Shaping a nanobody against a bacterial DUF433 protein

A tryptophan, with the largest side chain a protein can offer, sits in a loop of our target, a bacterial DUF433 domain-containing protein. The site also takes in neighbouring loops and helices, and our binder is a nanobody of 121 residues. None of these designs has been made or tested, so every structure and outcome is a computed prediction.

The target: MNYLATGYKHIQLDENHVPIIEGSTMKVVELITSHITYGWSPEELHFQYPHVALGKIYSALAYYWDHQTALDSDMKQRLEKVKTLQHQAPQSRITQKLKERGVIS

The starting nanobody: QVQLQESGGGVVGPGGSLRLACAFSGRISDIVSLAWFRQTPGEERDFVAAIFRLLGSTSYGDFVEGRFTITRDNAKNTVNLQMNFLKPEDTADYYCAATVLLSGGRAERYWGQGTQVTVSS

This is the structural model for those sequences.
Amino acid sequence: MNYLATGYKHIQLDENHVPIIEGSTMKVVELITSHITYGWSPEELHFQYPHVALGKIYSALAYYWDHQTALDSDMKQRLEKVKTLQHQAPQSRITQKLKERGVIS
Amino acid sequence: QVQLQESGGGVVGPGGSLRLACAFSGRISDIVSLAWFRQTPGEERDFVAAIFRLLGSTSYGDFVEGRFTITRDNAKNTVNLQMNFLKPEDTADYYCAATVLLSGGRAERYWGQGTQVTVSS
């Protein structure tokens, strides 16, 4: 099954309707989680994820802000799945950031 | 101050398999991702695979084509790269890297010494 276009260059939906960054296996939510958790700019995201071109990073950020409710829900679900497995400082930091944004309570 | 040591490289025929390991030590609680890169002489390092602490996600370079798998063993403080269906073009020095979070939200990358993988025709 072919991936679906989203109207955003570099961003497609996979067979489960999850937004992905073309040319990599990275999901948009994975990039955004790092952006929110660490406060990384697009340039810093590119430095940390050199396999993702800067133009793709900007498209993923644009996609996120236009689809924020859905992607925030996805991040919440993913956090719930991992919370019993580990309580690492990065996971605690994302929890704090999401509380500040009103995504979780 | 994270130290990285790769192992598991060697010579293998086309279609063969190798398992690379990278032992990491030092201030490992600040590691936010672990990755493998590869390099041939005179070229820049190519991204191979990464495993991220956040959400436990993984990512792979396009050339991997589903042939490699990155895993992390927290009990042994290792990150491993299982490489299957190896091709001559996979011949390179393979480097382990750790991204470490610094104060103020900046991050720094530390590199191992590399391990050679040779896929002979």

Numbering runs straight along each chain, with no antibody scheme. At the start, the binder's CDR2 loop lays Phe52 against target Met26 and Tyr49, and Leu54 and Leu55 against the helix bearing target Thr33. Its CDR3 loop reaches the target's Tyr38, Trp40, Phe47 and Gln48. Every change is made in the binder and judged against the parent sequence, meaning the best design so far.

1. Does Arg53→Ile/Leu55→Arg help or hurt? It hurts, by prediction. In CDR2, Arg53 has no lasting contact, while Leu55 rests on target Thr33 and Arg78. The new design cannot be placed reliably. Putting a positive charge beside the target's arginine is a plausible cause, though we cannot separate the two changes.

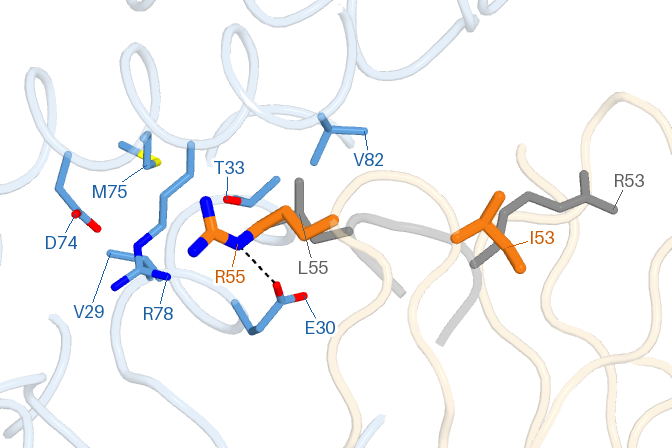
Arg53→Ile/Leu55→Arg near target Glu30, Thr33 and Arg78, with old side chains gray, new ones orange and target residues blue. Dashes in these pictures mark polar contacts in a single prediction; only those that persist from model to model count as bonds in the text.

2. Does Gly105→Ile make the nanobody bind better? Yes, predicted binding rises sharply. This CDR3 position keeps its backbone hydrogen bond to target Trp40 and now has a side chain to lay against target Tyr38. Covering that ring with a nonpolar group probably supplies much of the gain. In CDR2, hydrogen bonds also appear from the backbones of Leu55 and Ser57 to target Glu30, and from Ser59 to the backbone of target Ser24. This becomes the parent sequence.

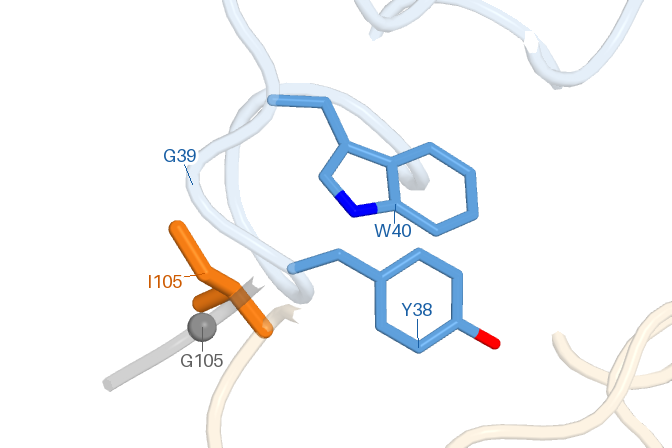
Gly105→Ile beside target Tyr38, Gly39 and Trp40.

3. Can we expect Leu55→Phe/Thr58→Ser to give the target a stronger partner? No, the prediction is a far weaker one. In the parent's CDR2, Leu55 nestles among target Val29, Glu30, Thr33 and Arg78, whereas Thr58 only grazes target Thr25 and Met26. No dependable complex emerges with the pair. We may suspect that a rigid ring fits the leucine's place badly, but this design alone cannot establish it.

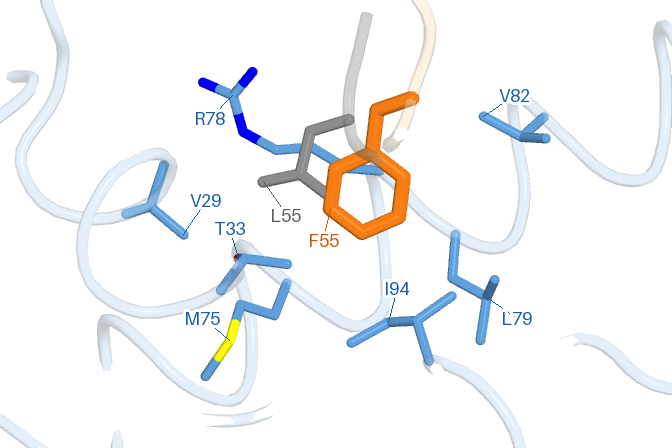
Leu55→Phe among target Val29, Thr33, Arg78 and Leu79.

4. Does Thr99→Asn/Ala107→Leu gain or lose affinity? It loses a great deal of predicted affinity. Locally, CDR3 looks better furnished: Asn99 presses on target Gln48, which threonine only brushed, and Leu107 reaches beyond target Trp40 to Glu44 and Phe47. But Ile105 leaves target Tyr38, and the backbones of Leu55 and Ser57 lose their bonds to target Glu30. Perhaps the added bulk pries the binder away from more valuable contacts.

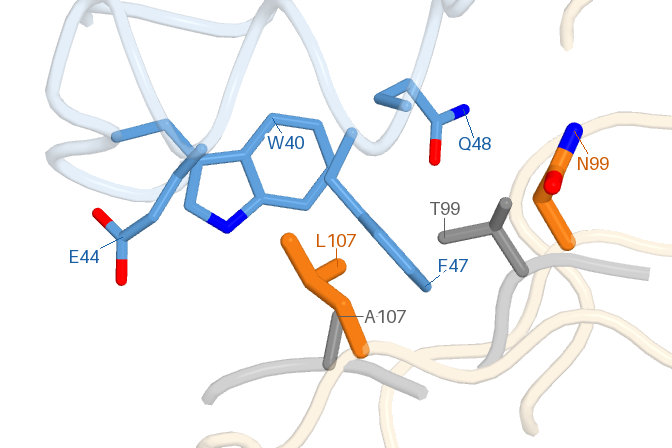
Thr99→Asn/Ala107→Leu with target Trp40, Glu44, Phe47 and Gln48.

5. Were the binder to carry Phe52→Met/Arg109→Leu, how would it fare? Likely far worse than the parent sequence, with no clear placement in the model. Phe52 lies against target Met26, Glu30 and Tyr49, and Arg109 in CDR3 hydrogen-bonds to the backbone of target Phe47 and Gln48. Methionine lacks the flat ring and leucine the side-chain donors, so either loss could matter.

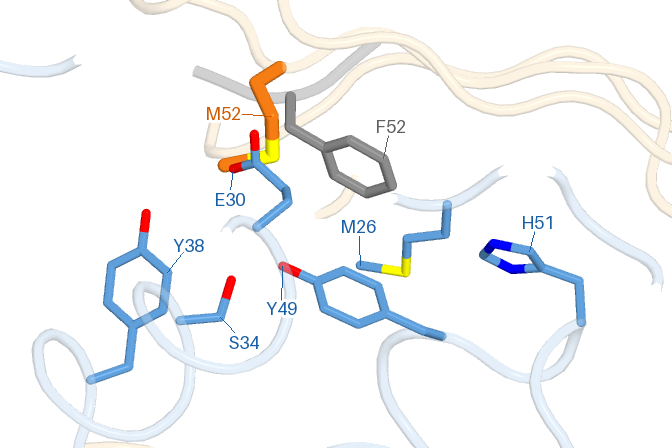
Phe52→Met, overlaid on the parent's pose, near target Met26, Glu30 and Tyr49.

6. Is the Ser57→Thr/Leu101→Ile design a weaker or stronger partner? Stronger, the calculation suggests. In CDR2, Thr57 keeps a side-chain hydrogen bond to target Glu30, gives up the backbone one, and adds contact with target Lys27 and Arg78. In CDR3, Ile101 meets target Tyr38 as leucine did, while Arg109 loses its bond to target Phe47. Threonine's extra methyl group is a tempting explanation, but the credit belongs to the pair, and we carry both forward.

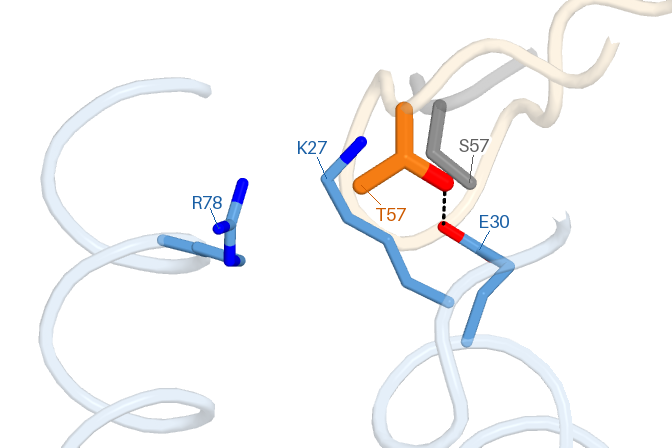
Ser57→Thr beside target Lys27, Glu30 and Arg78.

7. Does Leu55→Asp/Thr58→Gln help or hurt? It hurts badly in the model, which finds no trustworthy arrangement. You might expect aspartate to pair with target Arg78, but Leu55 also covers target Val29 and Thr33 and touches the negatively charged Glu30. A short acid probably suits that setting poorly. Thr58 only skims target Thr25 and Lys27, though its replacement may contribute.

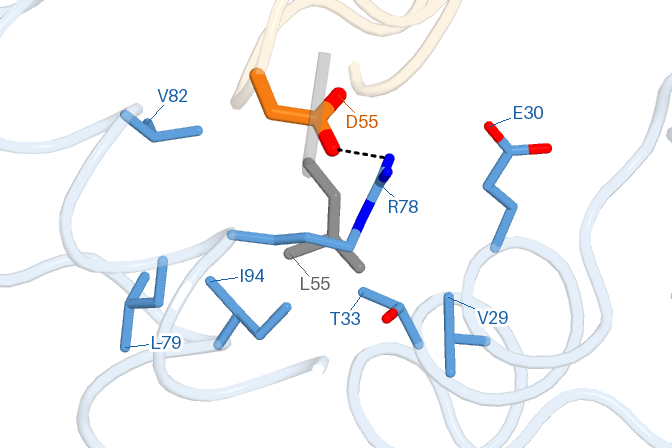
Leu55→Asp among target Val29, Glu30, Thr33 and Arg78.

8. Does Phe52→Tyr improve binding? No, it is predicted to bind worse. The ring stays against target Met26, Glu30 and Tyr49, and its new hydroxyl bonds to target His51. Elsewhere, binder Phe47 meets target Ser24 and Arg109 regains its bond to target Phe47, while Ser59 loses its bond to the backbone of target Ser24. These contacts do not readily explain the decline, so an added hydrogen bond is no guarantee of progress.

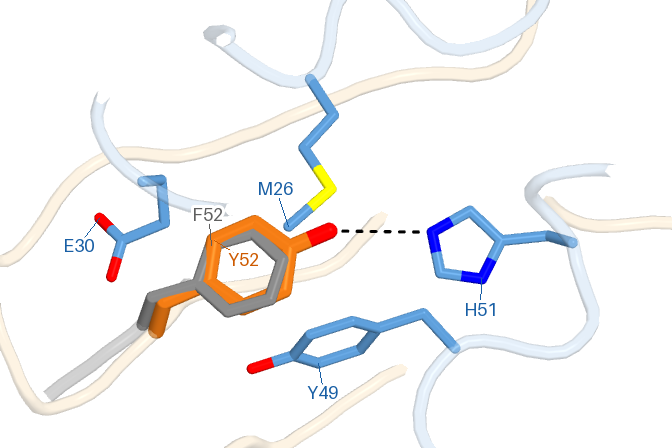
Phe52→Tyr with target Met26, Glu30, Tyr49 and His51.

9. Would Phe52→Trp/Ser59→Asn give the target a stronger partner? No, a much weaker one is predicted, and its position is uncertain. In the parent sequence both CDR2 residues touch target Met26, and Ser59 bonds to the backbone of target Ser24. Enlarging both at once may crowd this corner of the site.

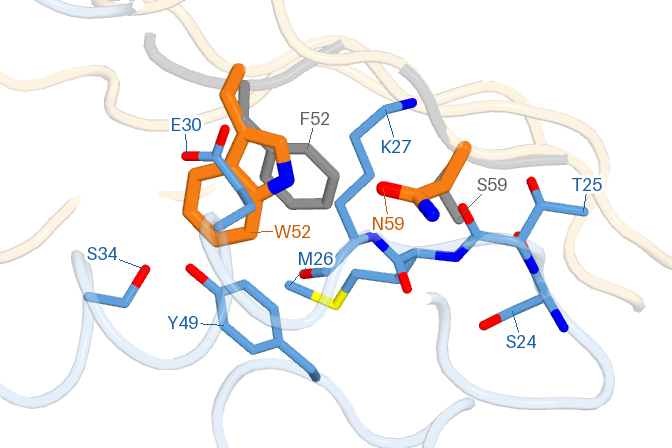
Phe52→Trp/Ser59→Asn, overlaid on the parent's pose, near target Ser24, Met26 and Tyr49.

10. Is affinity gained or lost with Asp30→Asn/Leu54→Arg? Computed affinity falls steeply, and no reliable complex is found. Binder Asp30, in CDR1, has no regular partner, but Leu54 lies against target Thr33, Thr37, Tyr38 and Ile94. That patch offers no negative charge to balance an arginine, making position 54 the likelier source of trouble.

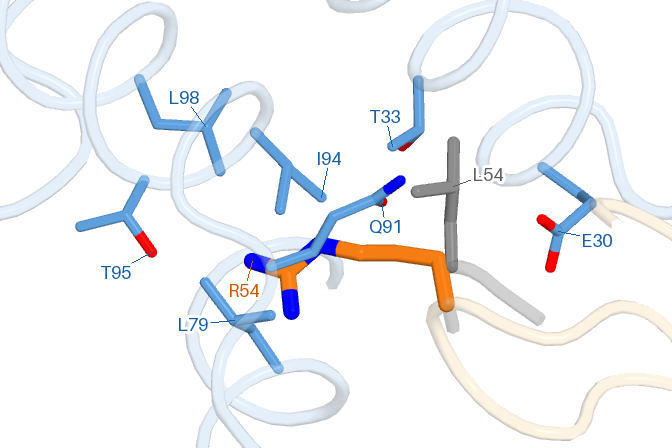
Leu54→Arg, overlaid on the parent's pose, near target Thr33, Gln91 and Ile94.

11. How would a binder carrying Phe52→Tyr/Leu54→Thr fare? Far worse than the parent sequence, we predict, with no settled pose to inspect. Tyr52 alone costs less in design 8, which points to Thr54 for the further damage. Threonine is shorter and more polar than leucine, and presumably cannot span the patch from target Thr33 to Ile94.

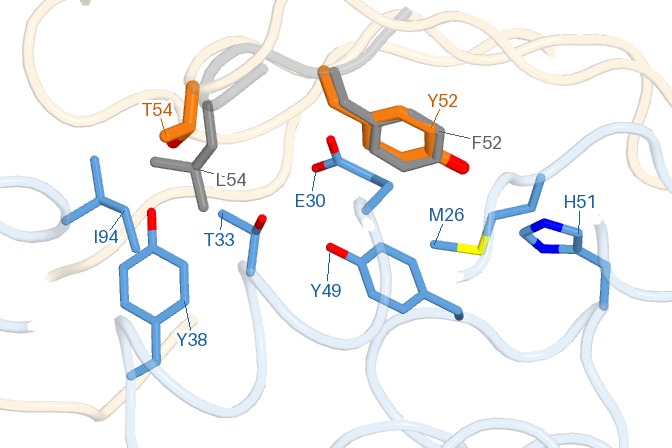
Phe52→Tyr/Leu54→Thr with target Met26, Thr33, Tyr38 and Tyr49.

12. Does Thr57→Val/Gly104→Ile make a weaker or stronger partner? Much weaker, it appears from the model, which cannot place it with assurance. Valine has threonine's shape but lacks the hydroxyl that bonds to target Glu30. In CDR3, Gly104 bonds through its backbone to target Arg93, and a branched side chain might distort that stretch of loop. Either change could be responsible.

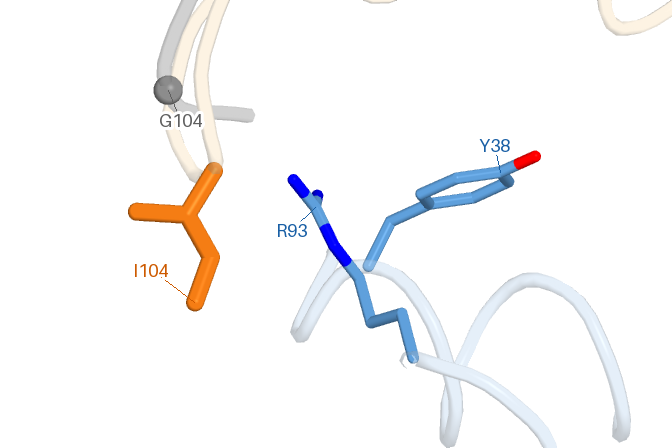
Gly104→Ile, overlaid on the parent's pose, near target Tyr38 and Arg93.

13. Does Asp30→Thr/Gly104→Glu help or hurt? It hurts predicted binding severely. A salt bridge from Glu104 to target Arg93 sounds attractive, yet no convincing complex results. Since binder Asp30 has no stable contact, and both replacements of Gly104 accompany large losses, we can tentatively infer that glycine's small size or flexibility matters.

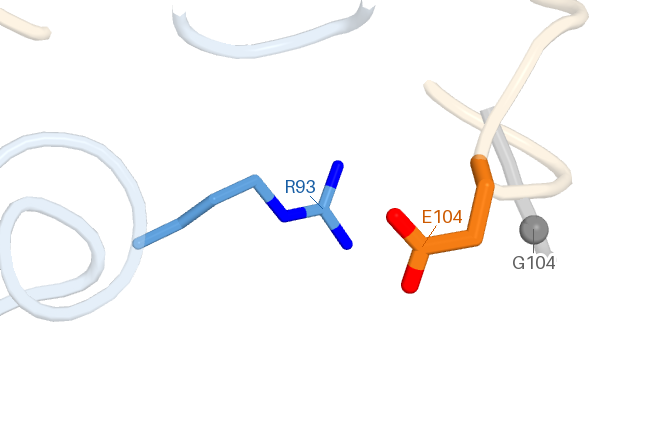
Gly104→Glu beside target Arg93.

14. Does Leu55→Phe, on its own, make the nanobody bind better? No, modelled binding is far worse and the pose is unresolved. Here the suspicion from design 3 gets a clean test. Phenylalanine is hydrophobic too, so the space among target Val29, Glu30, Thr33 and Arg78 seems to select for leucine's shape as well.

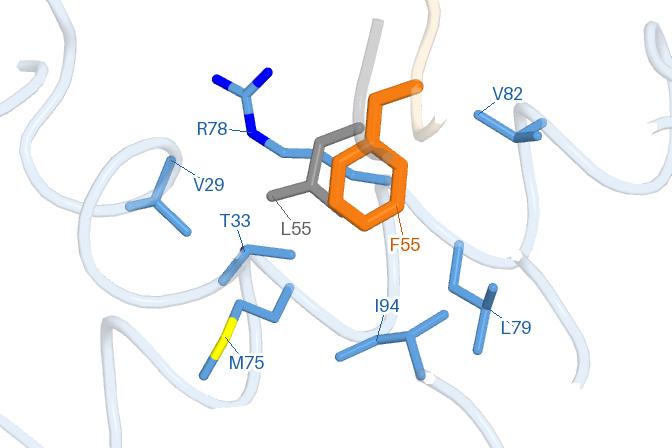
Leu55→Phe among target Val29, Thr33, Met75 and Arg78.

15. Can Phe52→Tyr/Thr99→Asn give the target a stronger partner? Yes, a stronger one is predicted. Tyr52 again bonds to target His51, and Ser59 again lets go of target Ser24. Now Asn99 bonds to the backbone of target Gln48, a residue Thr99 hardly reached, while the backbone of Ala107 also bonds to that glutamine and Leu54 adds contact with target Ser34. Only Asn99 distinguishes this from design 8, so it earns the credit in this setting, probably by securing CDR3. That also casts suspicion on Leu107 in design 4. Both changes join the parent sequence.

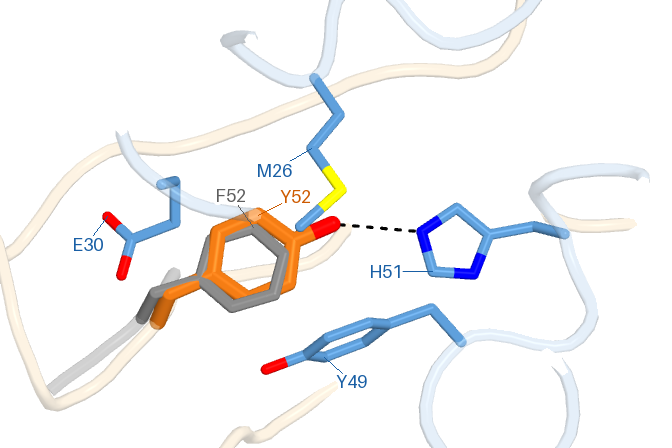
Phe52→Tyr near target Met26, Glu30, Tyr49 and His51.

16. Does Leu55→Phe/Ile105→Asn gain or lose affinity? It loses heavily in the prediction, and the binder shifts on the target. Phe55 keeps target Thr33 but trades Val29, Glu30 and Arg78 for Leu79, Val82 and Gln91. Asn105 bonds to target Arg93 and the backbone of Tyr38, replacing isoleucine's packing and its bond to target Trp40. Meanwhile, Tyr52 parts from target Met26, Glu30 and His51. The new contacts apparently cannot repay what the shift costs.

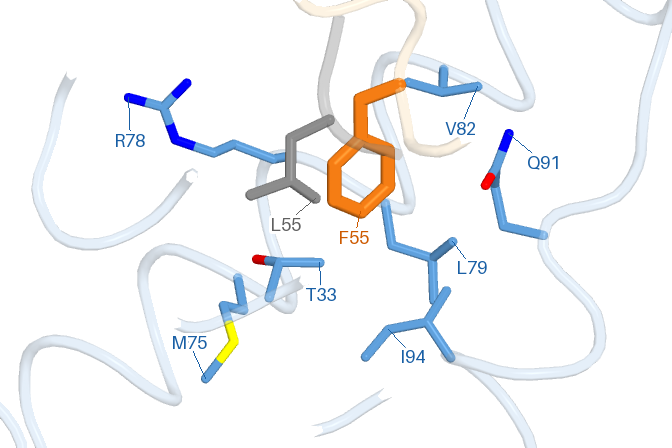
Leu55→Phe with target Thr33, Leu79, Val82 and Gln91.

17. Were the binder to carry Tyr52→Phe/Ile101→Leu, how would it compare? Its expected binding is on par with the parent sequence, which we keep. Phe52 holds the same ring contacts without the bond to target His51, Ser59 recovers its bond to target Ser24, and Leu101 still meets target Tyr38. With Asn99 present, these two choices seem to matter little, unless their effects cancel.

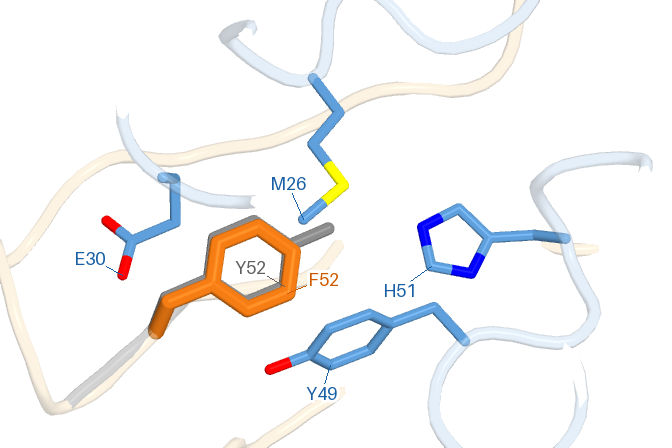
Tyr52→Phe beside target Met26, Glu30, Tyr49 and His51.

18. Is the Arg53→Val/Leu55→Glu design a weaker or stronger partner? Far weaker, by calculation, and without a credible pose. Arg53 makes only glancing contact with target Gln91, whereas Leu55 is well surrounded. Glutamate there would bring a like charge close to target Glu30 and remove nonpolar packing, a likely cause even though Val53 may share the blame.

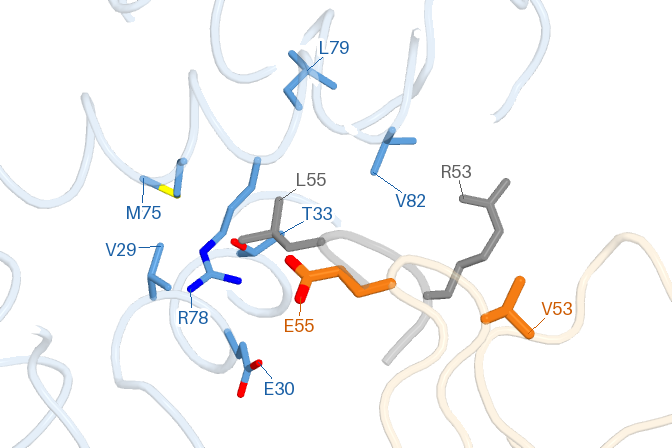
Arg53→Val/Leu55→Glu near target Val29, Glu30, Thr33 and Arg78.

19. Does Tyr52→Asp/Leu55→Val help or hurt? It is predicted to hurt greatly, leaving the binder's placement in doubt. Aspartate removes the ring that lies on target Met26 and Tyr49 and puts an acid near target Glu30. Valine stays nonpolar but may be too short to fill the leucine's place. We cannot divide the loss between them.

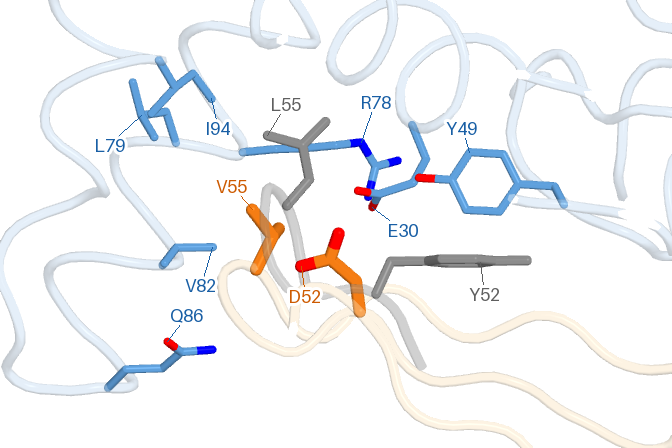
Tyr52→Asp/Leu55→Val, overlaid on the parent's pose, near target Glu30, Tyr49 and Arg78.

The best overall is design 15, predicted to bind far better than the start. It carries Phe52→Tyr/Ser57→Thr/Thr99→Asn/Leu101→Ile/Gly105→Ile, and its interface is modelled with confidence.

Its sequence: QVQLQESGGGVVGPGGSLRLACAFSGRISDIVSLAWFRQTPGEERDFVAAIYRLLGTTSYGDFVEGRFTITRDNAKNTVNLQMNFLKPEDTADYYCAANVILSGIRAERYWGQGTQVTVSS

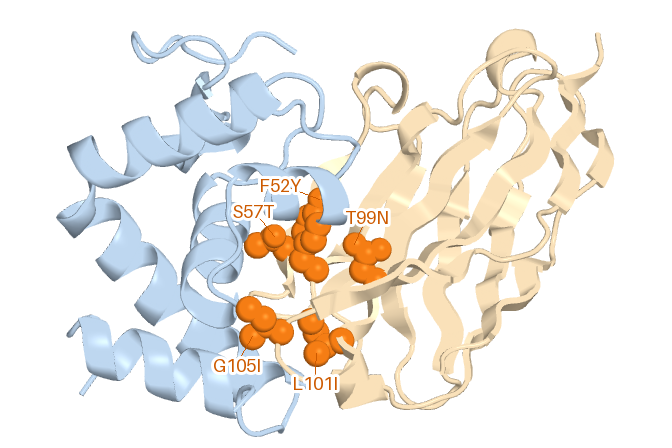
The final complex, with the target pale blue, the binder pale orange and the side chains that differ from the start as orange spheres.

So what does this target want from a binder? In CDR2, the predictions favor leucine at both 54 and 55, covering the helix around target Thr33 and reaching target Ile94 and Arg78. At binder position 52 they favor a six-membered aromatic ring against target Met26 and Tyr49, with no demonstrated advantage for tyrosine over phenylalanine. At 57, the better designs keep a small hydroxyl-bearing side chain bonded to target Glu30.

In CDR3, the clearest predicted gain comes from isoleucine at 105, which joins isoleucine or leucine at 101 against target Tyr38 while its backbone holds target Trp40. Asparagine at 99 is favored in the company of Tyr52 and a small Ala107, and it shares the backbone of target Gln48 with Arg109.

The predictions disfavor phenylalanine at binder position 55 and threonine at 54. Less certainly, because the changes come in pairs, they argue against charge at 54 or 55, removing or enlarging the ring at 52, replacing Gly104 or Arg109, and adding bulk at 107. They favor a new contact most when it leaves the established packing of both loops in place.